Our target is a VapC family toxin from Pseudomonadota, part of a type II toxin-antitoxin system. The site of interest takes in its N-terminal strand, a neighbouring strand, and the loops and helix ends around them. The binder is a 90-residue miniprotein. Every structure and outcome here is a computer prediction, with no experiment to back it up.

Target sequence: MRCLLDTHLLLRLLAAPERVPGSERERLQRGSVVFYSVASLREIALERSLGRLAFDPETVAGHAERGGFLRVGIEPRHVDQVARLPWQHRDPFDRLLVAQSIAEPLTLLTVDRQLGAYGSTVRVLAT

Starting binder sequence: NNEEELVRVKVKFKVGDEEYTVEGVEFTRSELEDREALERYAKESIISQLRKLGYEVDENTRVKVKLEAGDRVFYFKMKGDKATLEKVEN

Backbone model:
């Protein structure tokens, strides 16, 4: 399985992996190729500039890649795909992650139940 | 969208004199039947595994890869960040 992490899961896997269910963590470690997006790094950078997070985006990227996560950059085809998404969610970072999951394709992993409405490109993890 | 069946494969790869085996790697049936998708996923899987082992992946990286999917065996050669399917046996 080729999967894309949302920003929350990316940070959780790097900083607090025990908060991810053990079965999902094992599947990610053994059976999957795991990607993270530059869009998540931009979200982290924004939240840091607002004083809401202490994570440094460059440090997050380095840790993710040492952990075997692959990076997906933002391409014009991803941006075009955003315009085709139905109005179910207004967070621009989440919409871009969904668009990337459709265009690559990748399976977007999230704990946000609202994203499940985009269909089979999204997998909502149990809490 | 319809979810595709996942196939568990065994991935063997050799870097220099070291040989590694990773079991339970998941491919879709479509990926096993599409050469470009197969080469892409093989490359992605090997880069991920090399980084977990502490290797750097650069233009000098050379890896021989063997994917065992049921009774089929796929052979790849990876040079840098490009994987090429060389043959399929069964």
């Amino acid at each position: 399985m080729r999967c894309l992490l949302d920003t929350h899961l990316l940070l959780r896997l790097l900083a607090a992996p025990e908060r991810v269910p053990g079965s999902e963590r094992e599947r990610l470690q053994r059976g999957s190729v795991v990607f993270y997006s530059v869009a998540s790094l931009r979200e982290i950078a924004l939240e840091r500039s607002l004083g809401r997070l202490a994570f440094d985006p460059e440090t997050v990227a380095g840790h993710a890649e040492r952990g075997g996560f692959l990076r997906v950059g933002i391409e014009p085809r991803h941006v075009d795909q955003v315009a085709r998404l139905p109005w179910q969610h207004r967070d621009p970072f989440d919409r871009l992650l969904v668009a990337q999951s459709i265009a690559e394709p990748l399976t977007l992993l999230t704990v946000d139940r609202q994203l499940g409405a985009y269909g089979s490109t999204v997998r909502v993890l149990a809490t | 969208n319809n979810e595709e069946e996942l196939v568990r494969v065994k991935v063997k790869f050799k870097v220099g004199d070291e040989e590694y085996t990773v079991e339970g790697v998941e491919f879709t049936r479509s990926e096993l039947e599409d050469r470009e998708a197969l080469e892409r996923y093989a490359k992605e899987s090997i880069i991920s595994q090399l980084r977990k082992l502490g290797y750097e992946v650069d233009e000098n990286t050379r890896v021989k890869v063997k994917l065992e999917a049921g009774d089929r065996v796929f052979y790849f050669k990876m040079k840098g960040d490009k994987a090429t399917l060389e043959k399929v046996e069964n």

At the start, Glu26 on the binder's second strand lies against target Met1, Arg27 and Gly31. The binder's second helix supplies the other main contacts, reaching target Arg2, Gln29, Val33, Phe35, Gly68 and Leu70. Each candidate adds one mutation to the working design, the best so far, and is judged against it.

## Candidate 1: E26L

My guess from the prediction is that E26L weakens binding. Binder Glu26 forms backbone hydrogen bonds with target Met1 and Gly31, and a salt bridge with Arg27. Leucine keeps the backbone groups but has no charge to offer the arginine, which may be why the complex can no longer be modelled reliably. We keep the starting design.

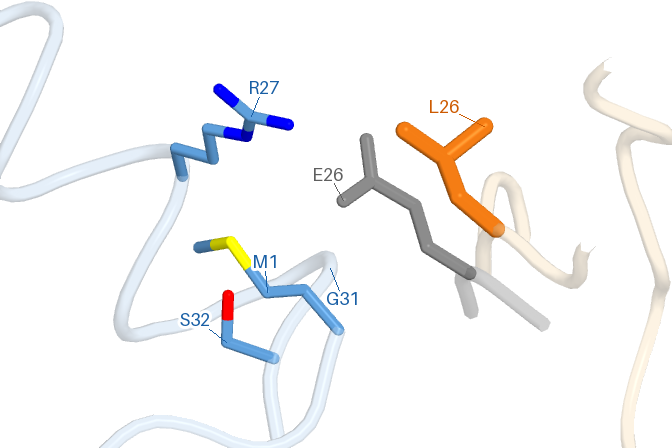
E26L overlaid on the earlier pose near target Met1, Arg27 and Gly31, with the old side chain gray, the new one orange and target residues blue. Dashes in these pictures mark polar contacts in a single prediction; the text goes by what most predictions agree on, which may be fewer bonds.

## Candidate 2: E44R

Once E44R is made, the predicted interaction is undermined. Glu44, on the binder's second helix, pairs with target Arg2 and rests against Phe35 and Leu70. With arginine, the binder's placement becomes uncertain. A long, positive side chain probably suits neither the target's arginine nor its hydrophobic neighbours, and Glu44 stays.

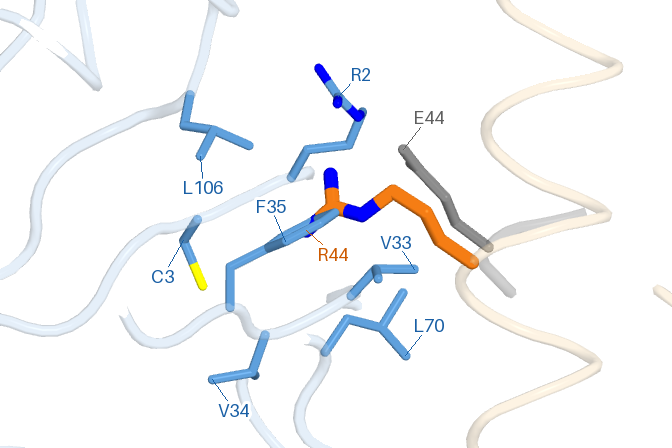
E44R overlaid on the earlier pose, with target Arg2, Phe35 and Leu70.

## Candidate 3: E26R

In terms of predicted binding, E26R makes the binder inferior to the working design. The strand glutamate that paired with target Arg27 becomes an arginine itself, and no trustworthy arrangement emerges. Attraction has presumably turned into repulsion, though leucine suggests that losing the acid is costly enough. We drop the mutation.

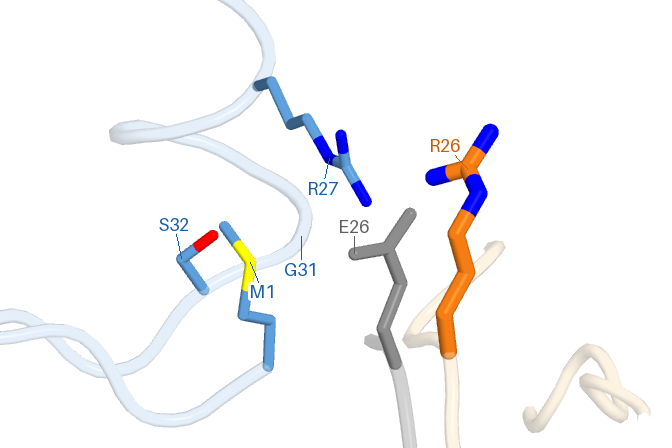
E26R overlaid on the earlier pose, with target Met1, Arg27 and Gly31.

## Candidate 4: R40D

I expect R40D to weaken binding. Binder Arg40, on the second helix, touches target Arg2, placing like charges together. An acid looks like a natural remedy, yet with aspartate the model cannot settle on a complex. Target Glu104 is also nearby, so the swap may simply trade one repulsion for another. Arg40 remains.

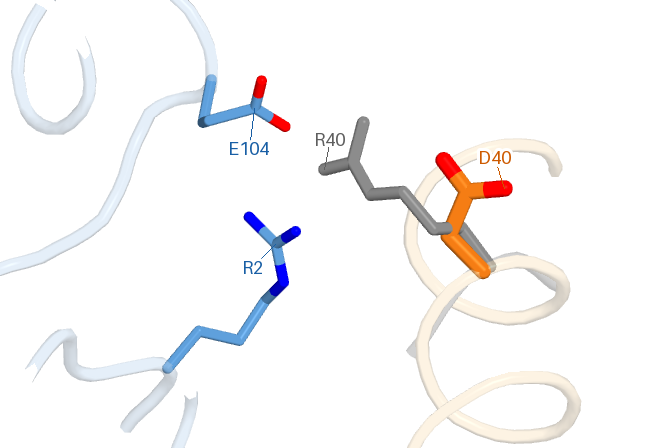
R40D overlaid on the earlier pose, with target Arg2 and Glu104.

## Candidate 5: K52Q

With K52Q in place, the modelled interaction suffers. Lys52, further along that binder helix, hydrogen bonds to the backbone of target Gln29 and leans on Gly68. Glutamine can donate hydrogen bonds too, but it is shorter and neutral, and the docking becomes unreliable. Lysine's reach and charge may suit the exposed backbone carbonyls here, and we retain it.

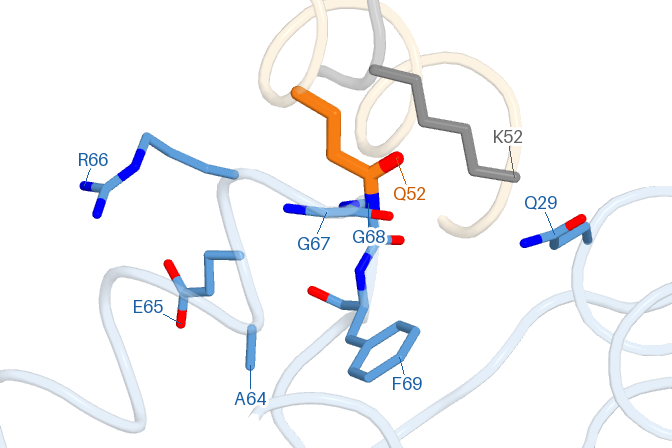
K52Q overlaid on the earlier pose, with target Gln29 and Gly68 among the surrounding residues.

## Candidate 6: L6K

As a partner for the target, the L6K binder is predicted to be poorer than the working design. Leu6, on the binder's first strand, only grazes target Arg27. Lysine leaves the complex poorly defined, perhaps because it brings a positive charge near that arginine or unsettles the binder's own sheet. Leucine stays.

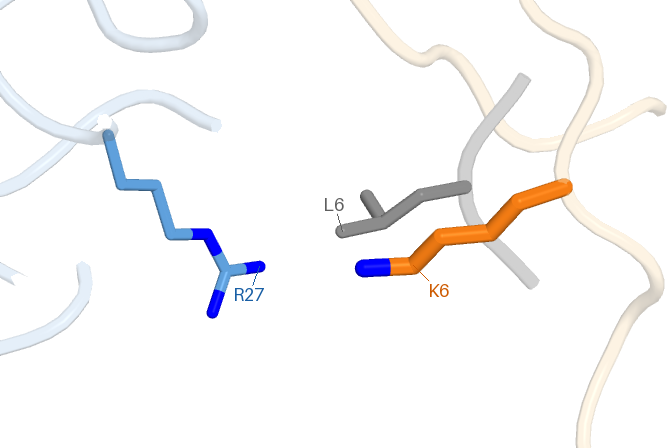
L6K overlaid on the earlier pose, beside target Arg27.

## Candidate 7: E26K

My reading of the model is that E26K weakens binding. Like arginine, lysine replaces the binder's salt bridge to target Arg27 with a like charge, and again there is no dependable structure to inspect. This strengthens the inference that this arrangement wants an acid at position 26. The working design is unchanged.

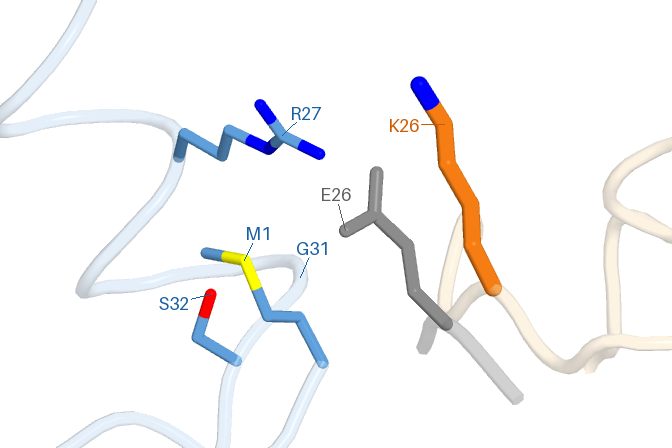
E26K overlaid on the earlier pose, with target Met1, Arg27 and Gly31.

## Candidate 8: R40E

Once R40E is made, the computed interaction is undermined. Glutamate reaches further than aspartate and could in principle pair with target Arg2, which binder Arg40 touches. Yet the binder again finds no convincing position, so the short reach of aspartate is unlikely to be the whole problem. We leave Arg40 alone.

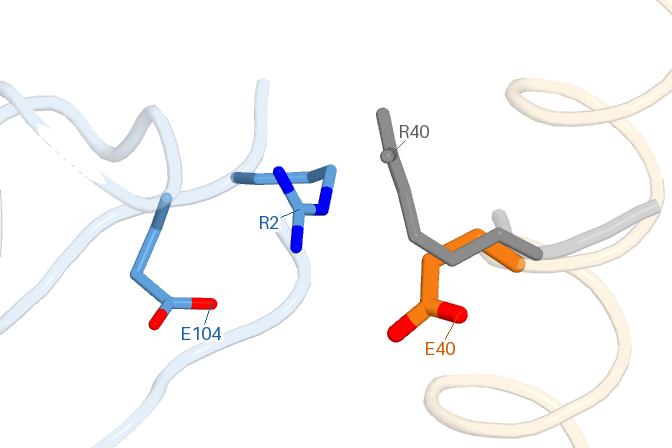
R40E overlaid on the earlier pose, with target Arg2 and Glu104.

## Candidate 9: L38A

In terms of binding the target, L38A is predicted to make the binder superior to the working design. Position 38 is on the binder's second helix, and neither leucine nor alanine makes lasting contact with the target, so the contacts don't explain the gain. The smaller side chain might let the helix settle differently within the binder. L38A joins the working design.

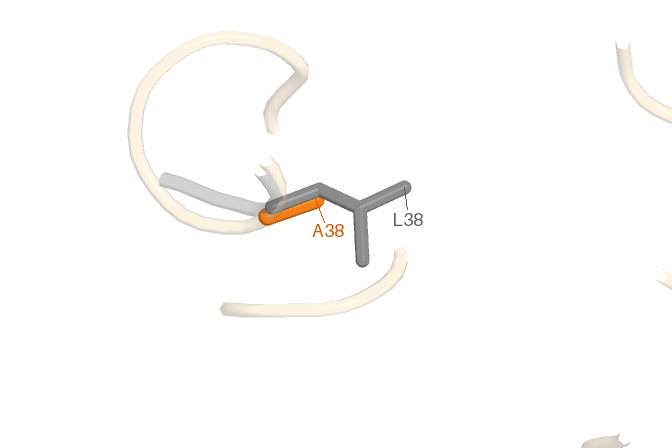
L38A, with no target residue close enough to be drawn.

## Candidate 10: E26L

My guess is that E26L, now alongside Ala38, greatly weakens predicted binding. Binder Glu26 still has its backbone hydrogen bonds and its salt bridge to target Arg27, and it nestles against Met1, Arg27 and Gly31. With leucine, the model loses confidence in the complex. Hydrophobic bulk apparently cannot stand in for the charge, so we keep glutamate.

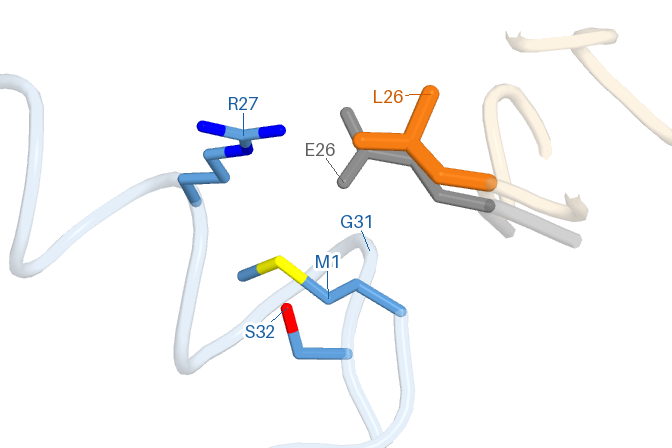
E26L in the Ala38 background, overlaid on the earlier pose with target Met1, Arg27 and Gly31.

## Candidate 11: S45A

Once S45A is made, the predicted interaction is strengthened. Ser45, on the binder's second helix, just brushes target Val33, and alanine does the same. Elsewhere, binder Arg40 stops pressing against target Arg2. Alanine favors helices and spares a hydroxyl from sitting beside a hydrophobic valine; either could help, though no new contact accounts for the gain. We carry S45A forward with L38A.

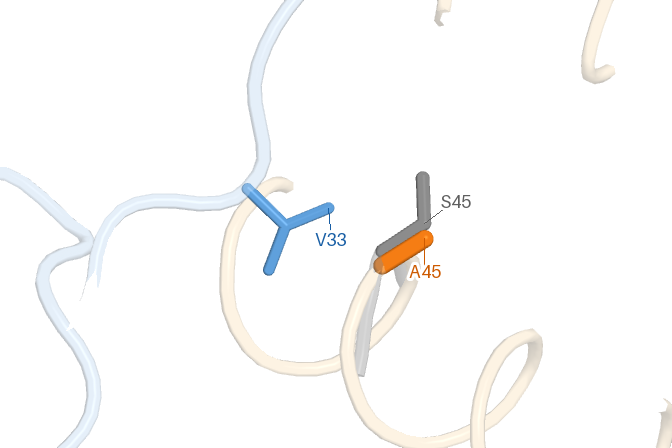
S45A beside target Val33.

## Candidate 12: V25E

For binding the target, V25E is predicted to leave the binder far inferior to the working design. Val25, on the binder's second strand, lightly touches target Arg30 and Gly31. Glutamate might seem a good match for that arginine, but no reliable complex forms in the model. Valine's branched side chain favors strands and may help hold this segment in shape. It stays.

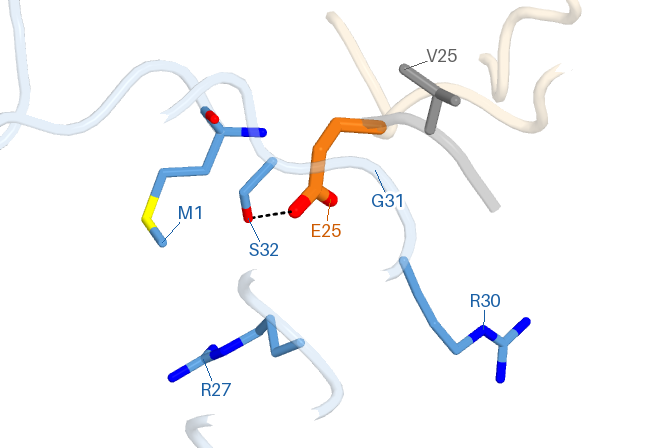
V25E with target Arg27, Arg30 and Gly31.

## Candidate 13: Y41D

I expect Y41D to weaken binding substantially. In the working design, Tyr41 on the binder's second helix lies against target Arg2, and an aromatic ring offers a broad surface for an arginine to rest on. Aspartate supplies the opposite charge but removes that surface, and the binder's position becomes doubtful. Shape seems to matter more than charge here, and we keep tyrosine.

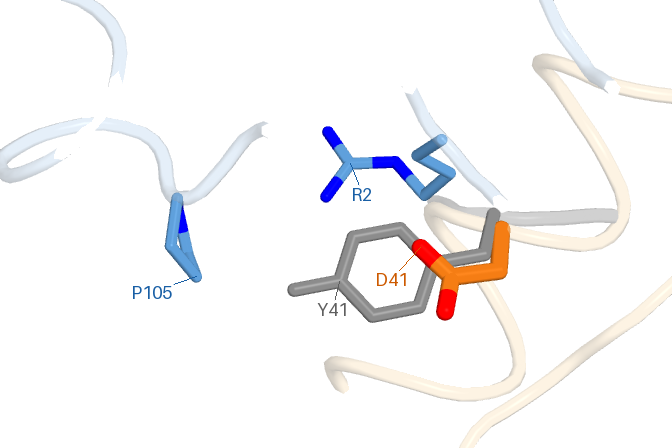
Y41D with target Arg2 and Pro105.

## Candidate 14: R40E

When R40E is made alongside Ala38 and Ala45, the modelled interaction is severely undermined. Binder Arg40 is by now merely close to target Arg2. Glutamate removes that like-charge pairing but makes no persistent target contact of its own. The contacts don't explain so large a loss; proximity to target Glu104, or a role for arginine within the binder, might. Arg40 is retained.

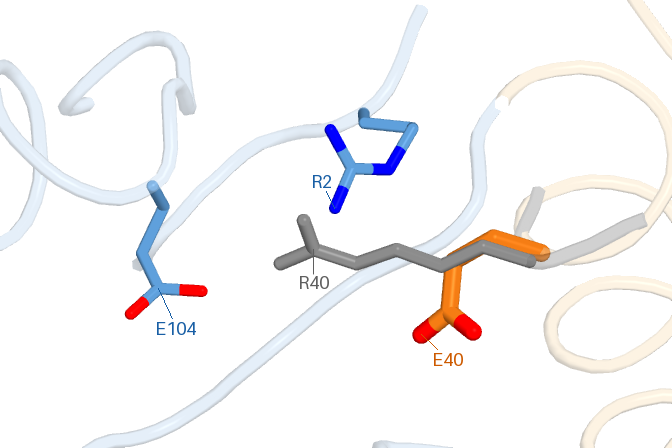
R40E in the Ala38 and Ala45 background, with target Arg2 and Glu104.

## Candidate 15: E26Q

In terms of predicted binding, E26Q puts the binder far below the working design. This is an informative swap, because glutamine has nearly the shape of glutamate without its charge. Binder Gln26 keeps the backbone hydrogen bond to target Met1, but loses the salt bridge to Arg27 and both the backbone bond and the packing with Gly31. I infer that the charge helps hold the strand in place. Glu26 stays.

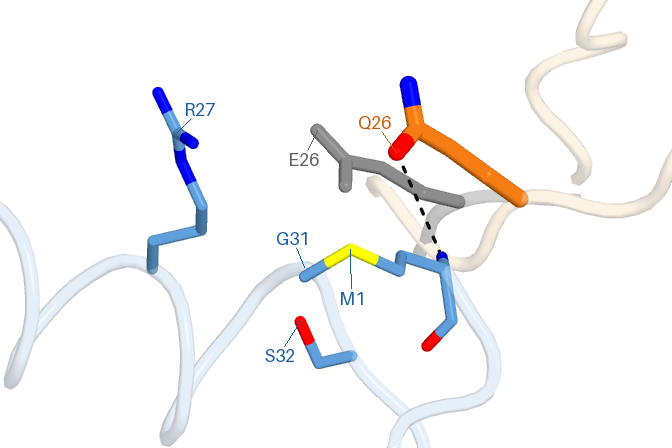
E26Q with target Met1, Arg27 and Gly31.

## Candidate 16: E26L

My guess from the model is that E26L sharply weakens binding with both alanines present. Binder Glu26 links to target Met1, Arg27 and Gly31 as before, and leucine once more leaves the docking unresolved. The gains on the helix do not seem to make this glutamate dispensable, so we discard the mutation.

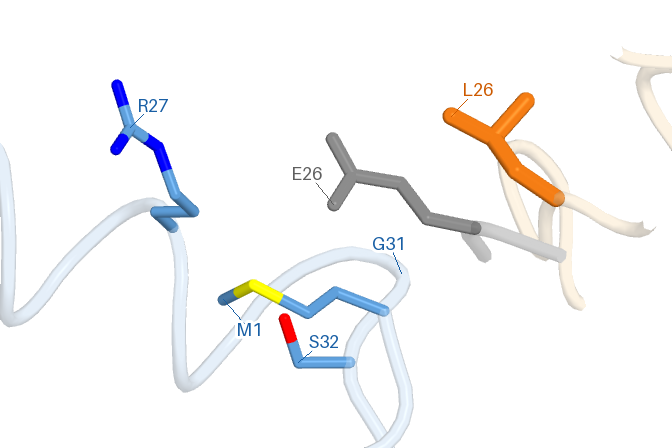
E26L in the Ala38 and Ala45 background, with target Met1, Arg27 and Gly31.

## Candidate 17: E44L

Once E44L is made, the predicted interaction is greatly strengthened. Binder Glu44 forms a salt bridge with target Arg2 while lying against Phe35 and Leu70. Leucine gives up the salt bridge and keeps the hydrophobic contacts. This patch probably prefers a nonpolar partner to either charge, which also fits what we saw with arginine.

The binder shifts as well, and its strand pairs with the target differently. The backbone hydrogen bond to target Met1 passes from binder Glu26 to Gly24, and the one to target Gly31 passes to Val25. Glu26 loses its salt bridge with Arg27 and now rests against Met1. Some of the gain may therefore come from the rearrangement. E44L enters the working design.

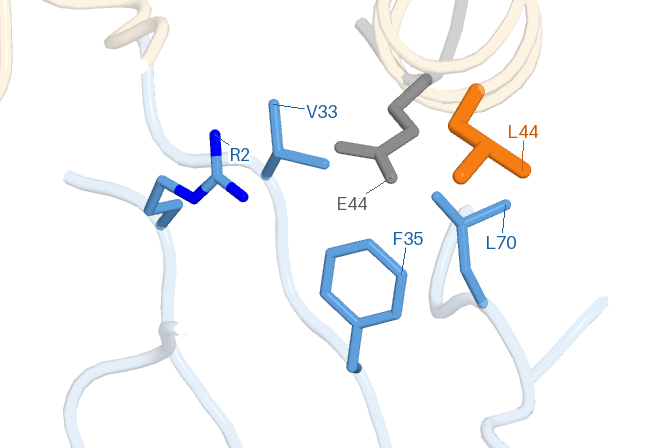
E44L with target Arg2, Val33, Phe35 and Leu70.

## Candidate 18: A45R

As a partner for the target, the A45R binder is predicted to be far inferior to the working design. Binder Ala45 makes only glancing contact with target Val33, and arginine leaves no credible placement. With serine tolerated and alanine preferred, this looks like a tight, nonpolar spot with little room for a long, charged side chain. We keep alanine.

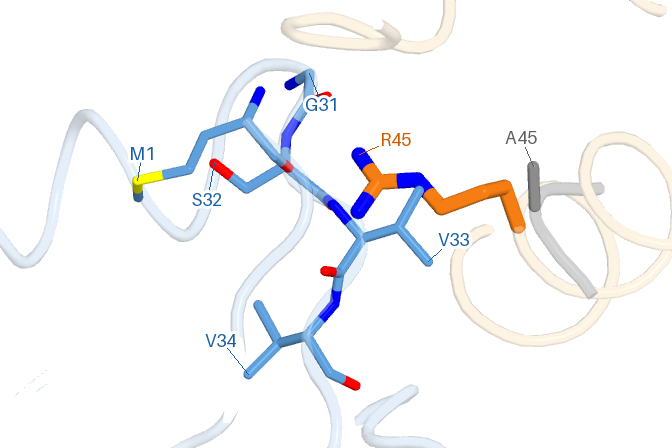
A45R overlaid on the earlier pose, with target Gly31, Ser32 and Val33.

## Candidate 19: Y41L

I expect Y41L to weaken binding considerably. In the shifted arrangement, binder Tyr41 sits against both target Arg2 and Phe35. Leucine only skims Arg2 and misses Phe35, and binder Leu44 loses its own contact with Phe35. Taken with the aspartate result, this suggests that the large aromatic ring matters and that hydrophobicity alone is not enough. Tyr41 stays.

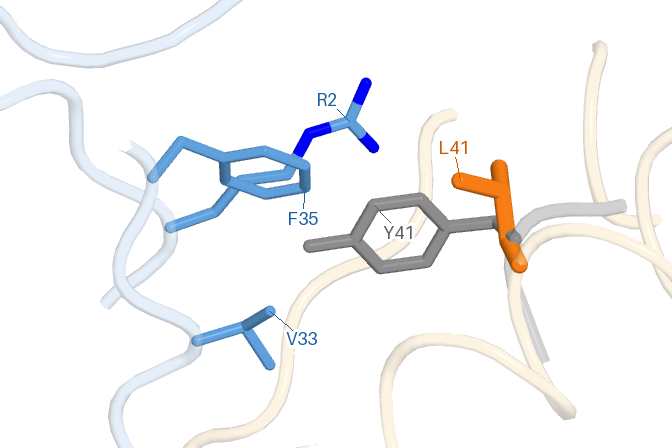
Y41L with target Arg2, Val33 and Phe35.

## What the target wants

The best design overall is candidate 17, carrying L38A, S45A and E44L. Its predicted binding is far better than at the start, and its interface is modelled with confidence.

Final binder sequence: NNEEELVRVKVKFKVGDEEYTVEGVEFTRSELEDREAAERYAKLAIISQLRKLGYEVDENTRVKVKLEAGDRVFYFKMKGDKATLEKVEN

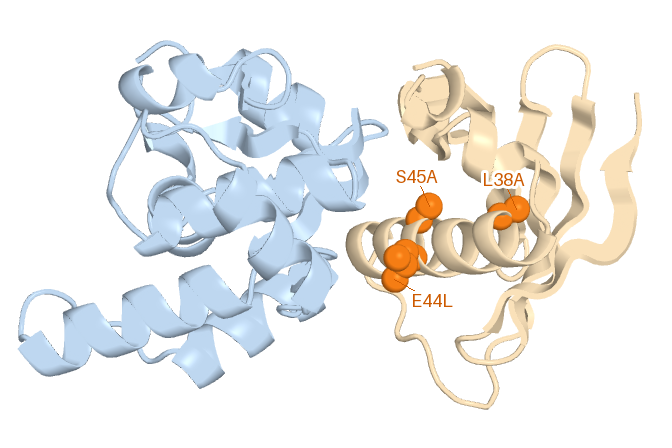
The whole final complex, with the target pale blue, the binder pale orange and the side chains that differ from the start as orange spheres.

The predictions favor a hydrophobic centre on the binder's second helix: leucine at 44 against target Phe35 and Leu70, an aromatic residue at 41 against Arg2 and Phe35, and a small alanine at 45. Alanine at 38 helps for reasons the contacts don't reveal. Further along, binder Ser48, Gln49 and Lys52 hydrogen bond to the target's backbone at Gly68, Ser32 and Leu28, and Arg51 rests on Gly68. Of these, only Lys52 was varied, and it was preferred to glutamine.

The predictions also favor a strand that meets the target's backbone. Binder Gly24, Val25 and Glu26 hydrogen bond to target Met1, Gly31 and Arg2, respectively. Beside them, binder Thr28 touches target Pro105, and binder Glu31 forms a salt bridge with target Arg2. Glutamate beat every alternative tried at 26, although all those comparisons came before the binder shifted.

What the predictions advise against is arginine at binder positions 44 or 45, lysine at 6, and losing the ring at 41 or the acid at 26. They also discourage adding an acid simply because a target arginine is close, which lowers predicted binding at positions 25, 40 and 41.